# Fitting a nanobody to a bacterial HIT domain

The starting design is a nanobody that rests all three of its CDR loops against a bacterial HIT domain-containing protein.

Target sequence: MKDNNCIFCKIANGEIPSSTLYEDDDFRVILDISPASKGHALILPKEHYNNIGVVPNTLSCRIPELAAKIGIASQKALGASGYNILVNTGESAGQTVFHCHIHIIPRYDNEKGILTWSLSEKAKENLENTLNSMKEALVNE

Starting nanobody: QLQLVESGGGLVQAGGSMRLSCAASRNTAYFEMGWHRQAPGKQRELVAKIVAGLIEYADSVKGRFTISRDNTKNTVYLQMNSLKVEDTAVYYCAAYDFSKNREYWGQGTQVTVSS

Every structure here is computed, and each outcome is a judgment of a predicted interface, with nothing measured. Residues are numbered sequentially along each chain, without an antibody numbering scheme.

In CDR1, binder Tyr30 lies against target Ile7, Phe8, Ile11, Asp32 and Ile33, hydrogen bonding to Asp32 and the Ile33 backbone. Binder Ala29 and framework Asn71 also meet target Ile33, while binder Asn27 bonds to target Ser34. In CDR2, Leu54 touches target Ile16. In CDR3, Phe98 rests on target Ile7, and Ser99 bonds to the backbone of target Thr96 beside the target's own Phe98. This design is our first reference.

## CDR2 and the loop around target Pro17

If Ala52Phe/Gly53Leu/Ser99Asn were made, would you expect a stronger or weaker binder? Far stronger, by prediction, and it becomes the reference.

Binder Ala52 and Gly53 only graze the target. Phe52 now reaches target Ile11, Ile16, Ser18, Ile30 and Ile33, and Leu53 covers target Pro17, Ser18 and Ile33. Binder Asn99 adds contact with target Val97 and a bond to the target Phe98 backbone, though binder Tyr30 loses its backbone bond. Burying more nonpolar surface may help, but we cannot yet credit any one edit.

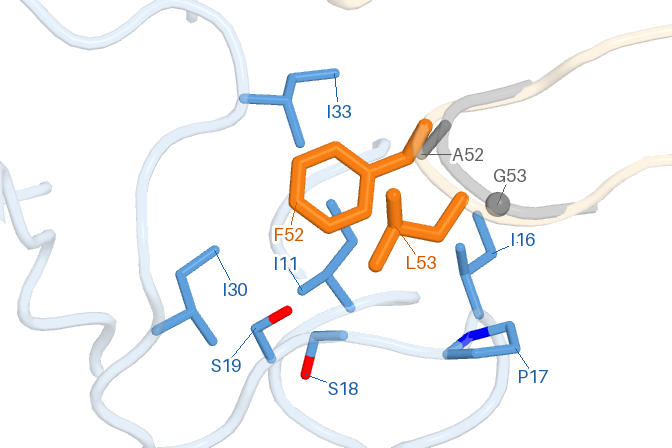
Ala52Phe/Gly53Leu near target Ile16, Pro17, Ser18 and Ile33, with old side chains gray, new ones orange and target residues blue. Each close-up shows one of several predicted models, with close polar atoms joined by dashes; some don't hold up in repeat predictions, and the text doesn't count them.

Suppose we swap in Phe52Ala alone. Is that a predicted upgrade for binding? Yes, an upgrade, and the new reference keeps Leu53 and Asn99.

Alanine gives up the ring's broad contact, yet binder Tyr30 regains its bond to the target Ile33 backbone. The ring may have been crowding that arrangement, at a cost greater than its own contacts repay.

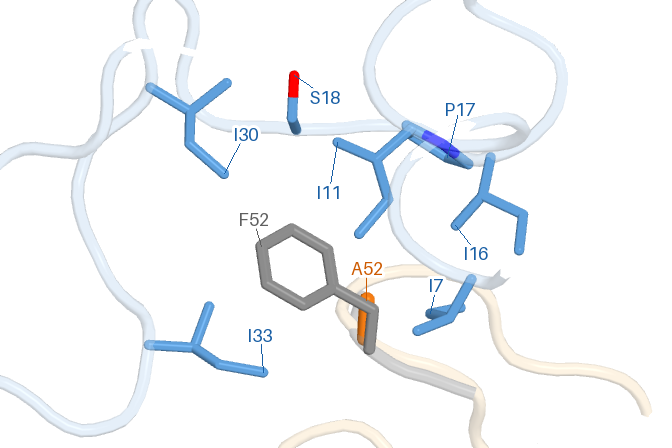
Phe52Ala among target Ile11, Ile16, Ile30 and Ile33.

## The loops around target Ile7 and Ile33

Could Ala29Arg/Tyr30Arg/Ala52Val/Leu53Ile give the binder a tighter hold? No, the predicted hold is far looser, and the reference stands.

No reliable pose emerges, so we must reason from the old contacts. Binder Ala29 and Tyr30 both lean on target Ile33, in a largely nonpolar patch that probably suits charged arginines poorly. The branched CDR2 replacements may also contribute.

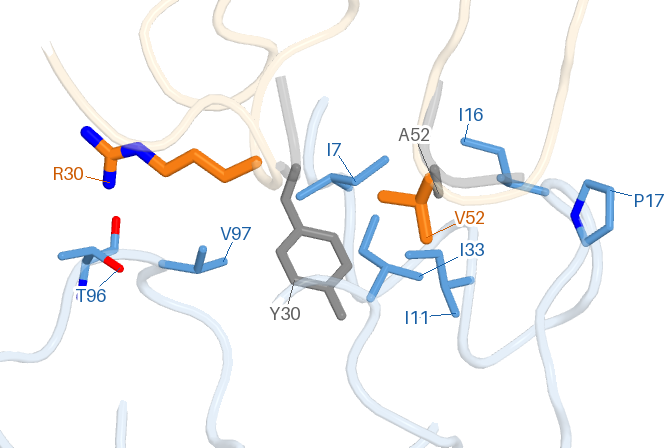
Tyr30Arg/Ala52Val laid onto the reference pose, near target Ile7, Ile11, Ile16 and Ile33.

With Ala52Leu/Leu53Arg/Phe98Tyr/Asn99Arg, would you call the result stronger or weaker? Much weaker in the prediction, so we keep none of it.

This design cannot be placed with confidence either. In the reference, binder Leu53 covers target Pro17, and binder Asn99 bonds to the target backbone at Thr96 and Phe98. Long, charged arginines may fit neither job, and Leu52 adds bulk where alanine has already beaten a larger residue.

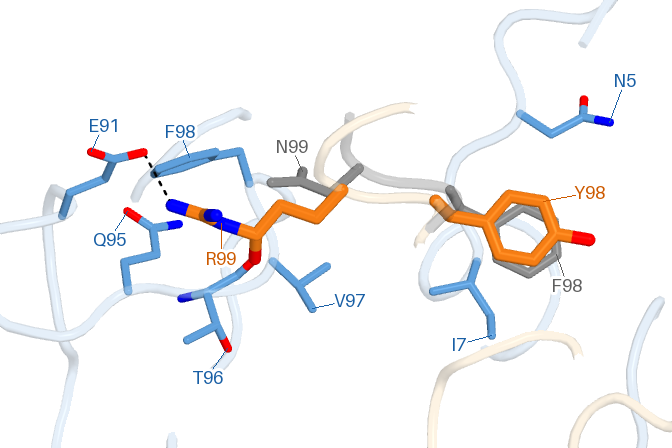
Phe98Tyr/Asn99Arg beside target Asn5, Ile7, Thr96 and Phe98.

Suppose the edits are Tyr30Phe/Leu54Met/Phe98Ile/Lys100Ile. Would that be an upgrade? No, a large predicted downgrade, and we set it aside.

Phenylalanine keeps the ring of binder Tyr30 but lacks the hydroxyl that can bond to target Asp32. That is a tempting explanation, but the pose is uncertain, and the side chains facing target Pro17, Ile7 and Glu91 change too.

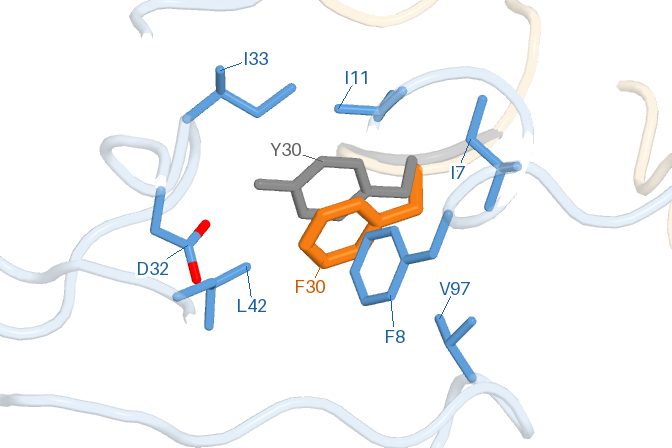
Tyr30Phe overlaid on the reference pose, among target Ile7, Phe8, Asp32 and Ile33.

## CDR3 and target Glu91

Could Asn99Ser/Lys100Tyr/Arg102Thr/Glu103Gln tighten the hold? Yes, the modelled hold is tighter, and all four edits pass into the reference.

Binder Lys100 only brushes target Glu91, despite their opposite charges. Tyr100 hydrogen bonds to it and lays its ring against target Phe98. Binder Ser99 keeps the bond to target Thr96 while giving up asparagine's extra contacts. Binder positions 102 and 103 have no lasting contact before or after, so Tyr100 is the likeliest contributor, though it is not tested alone.

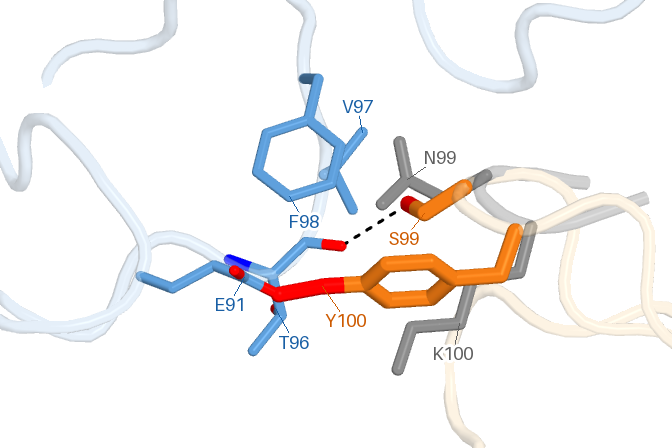
Asn99Ser/Lys100Tyr with target Glu91, Thr96, Val97 and Phe98.

## CDR1 and target Asp32 to Ser34

If we make Asn27Leu/Ala29Pro/Tyr96Phe, is the binder stronger or weaker? It is predicted to be far weaker, leaving the reference unchanged.

Binder Leu27 cannot keep asparagine's bond to target Ser34, nor can Phe96 keep the bond that Tyr96 makes to target Asn5. Binder Pro29 touches target Ile33 and Ser34, but its neighbor Tyr30 loses its backbone bond and its packing against target Asp32. Gains elsewhere, including a bond from binder Asn71 to target Ser34, apparently do not compensate.

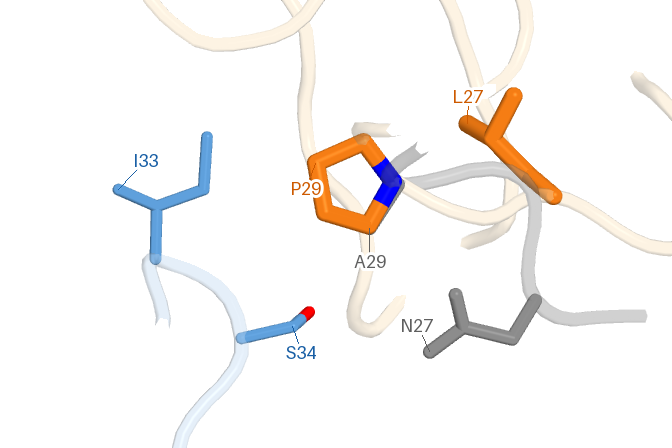
Asn27Leu/Ala29Pro next to target Ile33 and Ser34.

Suppose someone swaps in Tyr30Val/Leu53Ile/Leu54Phe. Does binding improve? No, it is a steep computed downgrade, and we discard it.

There is no trustworthy pose to inspect. Valine is probably too short to span the surface that binder Tyr30 covers, and its side chain cannot bond to target Asp32. Reshaping both binder leucines over target Pro17 may add to the loss.

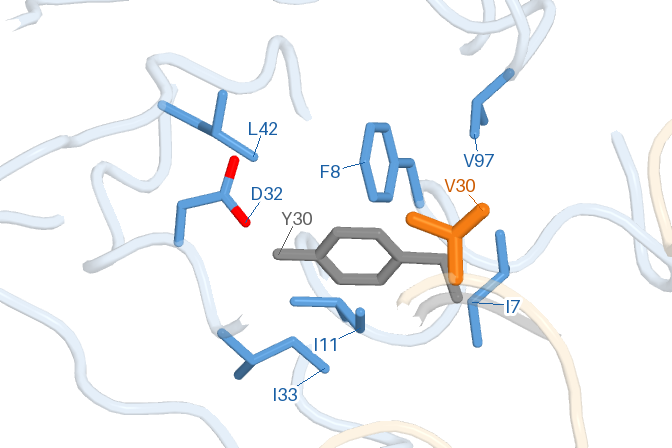
Tyr30Val placed on the reference pose, with target Phe8, Ile11, Asp32 and Ile33.

Could Tyr30Arg by itself give a tighter hold? No, the expected hold is far looser, so tyrosine stays.

You might picture arginine pairing with target Asp32, but no dependable pose appears. Here the loss belongs to binder position 30 alone. The likely reason is that tyrosine offers both a polar tip for Asp32 and a ring for target Ile7, Phe8 and Ile11, which a flexible, charged chain replaces poorly.

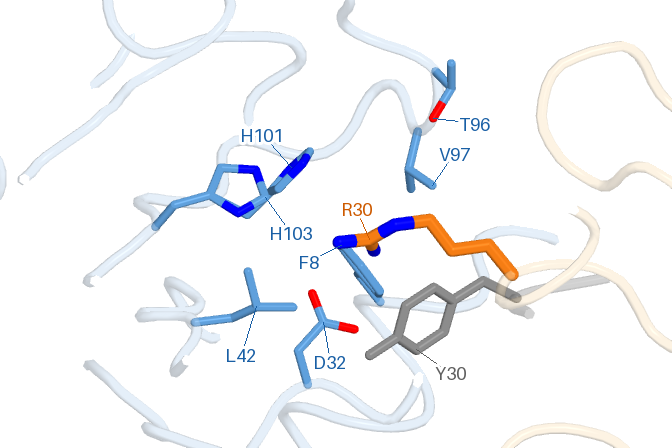
Tyr30Arg laid onto the reference pose, near target Phe8, Asp32, Leu42 and Val97.

## The CDR2 and CDR3 flanks

Would Ala52Leu/Phe98Val/Ser99Gln make a stronger or weaker binder? Far weaker, as modelled, and the reference holds.

With the pose unresolved, all three edits are suspects. Binder Val98 removes the ring lying on target Asn5 and Ile7, Gln99 may overshoot the target Thr96 backbone, and Leu52 again enlarges a small side chain.

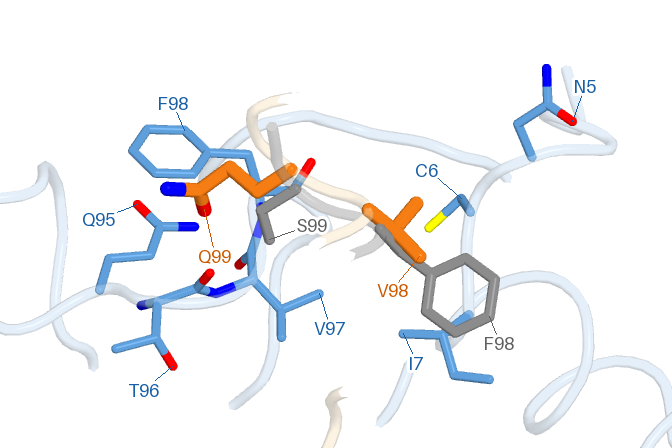
Phe98Val/Ser99Gln near target Asn5, Ile7, Thr96 and Phe98.

Suppose we try only Leu54Tyr. Is that an upgrade? No, the prediction is more of a wash, and leucine stays.

Binder Leu54 touches target Ile16 and Pro17, whereas tyrosine keeps only Pro17. Since that makes little difference, this position seems to have some latitude.

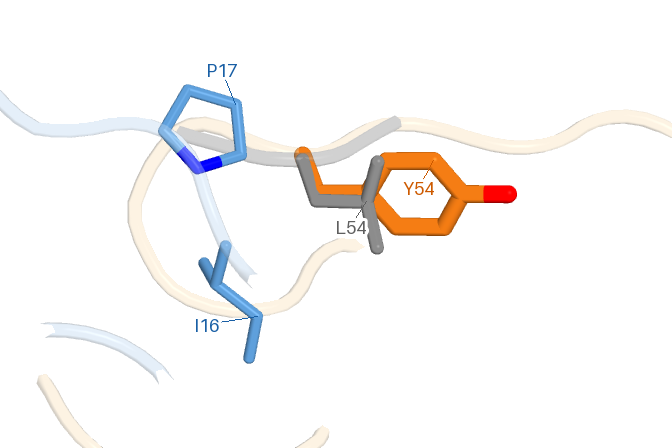
Leu54Tyr beside target Ile16 and Pro17.

Could Thr28Val/Ala52Phe/Ser99Asn/Tyr100Arg grip the target more tightly? No, the computed grip is much looser, and nothing carries forward.

Binder Arg100 forms a salt bridge with target Glu91 but abandons target Phe98. Binder Phe52 recovers its broad contacts, while Tyr30 trades packing on target Ile11 and Asp32 for Val97, and binder Asn27 loses its bond to target Ser34. Binder Asn99 merely matches serine, and position 28 still makes no steady contact. Once more, a ring at 52 accompanies a disturbed Tyr30, though the edit at 100 may matter as much.

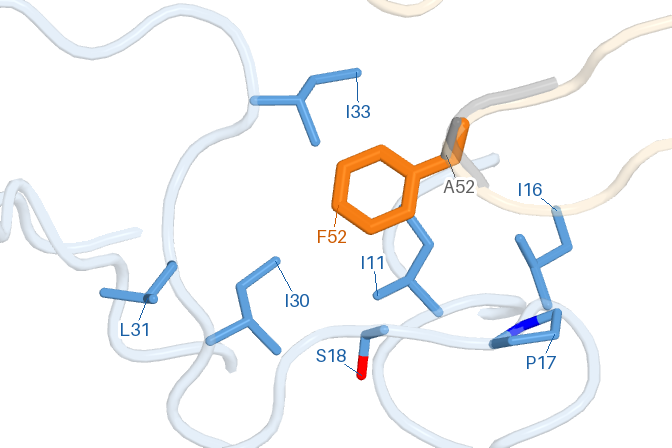
Ala52Phe among target Ile11, Ile16, Ser18, Ile30 and Ile33.

If the binder takes Phe98His, would you call it stronger or weaker? Weaker, by prediction, so phenylalanine remains.

Histidine gains hydrogen bonds to target Asn5, including its backbone, but loses contact with target Ile7. Covering that nonpolar side chain appears to be worth more than polar bonds that must compete with water.

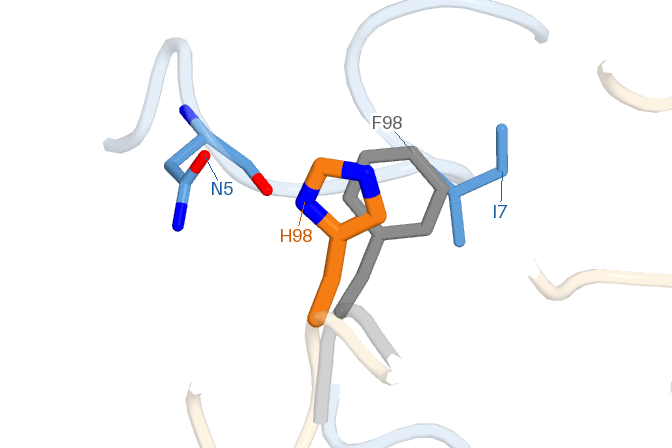
Phe98His with target Asn5 and Ile7.

Suppose Tyr30Val/Val51Arg/Ser99Ile goes in. Would binding benefit? No, the predicted downgrade is large, and the reference is unchanged.

The design finds no convincing pose. Besides removing binder Tyr30, it puts a charge where binder Val51 meets target Ile16, and a bulky nonpolar group where binder Ser99 bonds to target Thr96. Any of these could hurt.

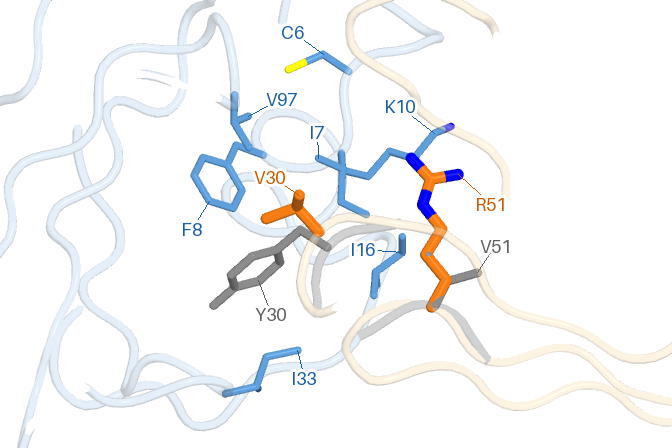
Tyr30Val/Val51Arg overlaid on the reference pose, near target Ile7, Phe8, Ile16 and Ile33.

Could Leu53Tyr/Leu54Ile/Tyr96Arg/Tyr100Phe give a tighter hold? No, a far looser one is predicted, and we drop these edits.

The new contacts are too uncertain to read. The edits replace the binder tyrosines that bond to target Asn5 and Glu91, along with both leucines over target Pro17, so the damage may be spread across both loops.

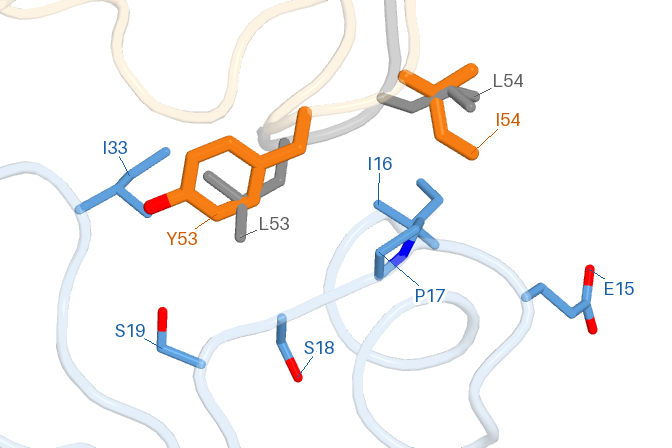
Leu53Tyr/Leu54Ile beside target Ile16, Pro17 and Ser18.

If the binder's only edit is Phe98Tyr, is it stronger or weaker? Neither; predicted binding is comparable, and the reference stays.

Tyrosine rests on target Asn5 and Ile7 just as phenylalanine does. Set beside histidine, this suggests that the position needs a ring that still covers Ile7, with a hydroxyl making little difference.

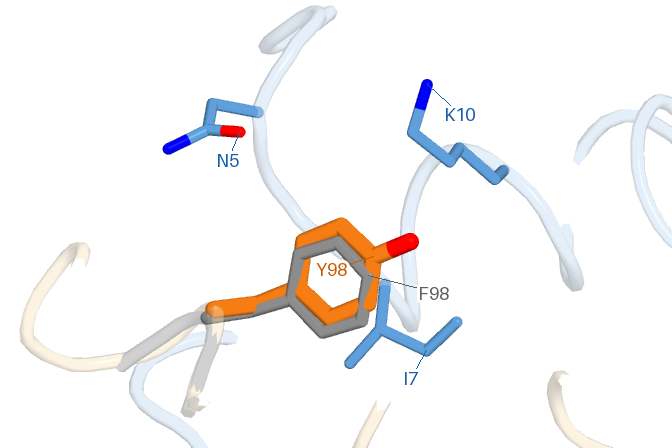
Phe98Tyr near target Asn5, Ile7 and Lys10.

## The whole interface

The best design overall carries Gly53Leu/Lys100Tyr/Arg102Thr/Glu103Gln relative to the start. It is predicted to bind far better, and its interface is modelled with confidence.

Its sequence: QLQLVESGGGLVQAGGSMRLSCAASRNTAYFEMGWHRQAPGKQRELVAKIVALLIEYADSVKGRFTISRDNTKNTVYLQMNSLKVEDTAVYYCAAYDFSYNTQYWGQGTQVTVSS

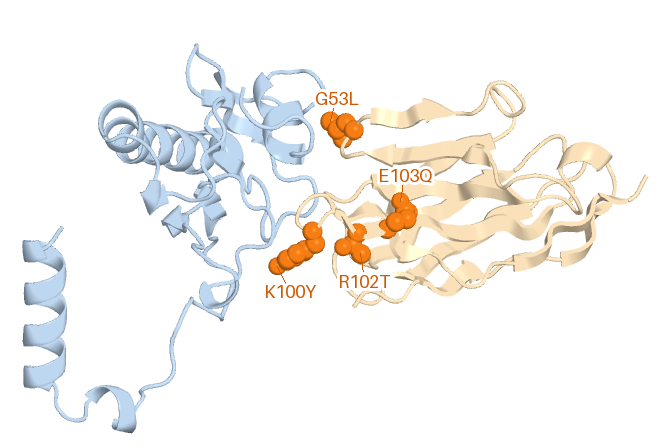
The whole final complex, with the target pale blue, the binder pale orange and side chains that differ from the start as orange spheres.

So what does this target want? The predictions favor tyrosine at binder position 30, with its ring against the target's nonpolar helix face and a hydrogen bond to target Asp32. In CDR2 they favor a small Ala52 beside a Leu53 that covers target Pro17 and Ser18, with leucine or tyrosine at 54. In CDR3 they favor phenylalanine or tyrosine at 98 over target Ile7, a short polar residue at 99 for the target Thr96 backbone, and Tyr100 reaching both target Glu91 and Phe98. Support for binder positions 53, 99 and 100 comes only from combined edits, as does the case for keeping the hydrogen bonds of binder Asn27 and Tyr96.

The predictions argue directly against arginine at binder position 30, phenylalanine at 52 and histidine at 98. More broadly, they discourage adding contacts at the price of disturbing Tyr30 or uncovering the target's nonpolar surface.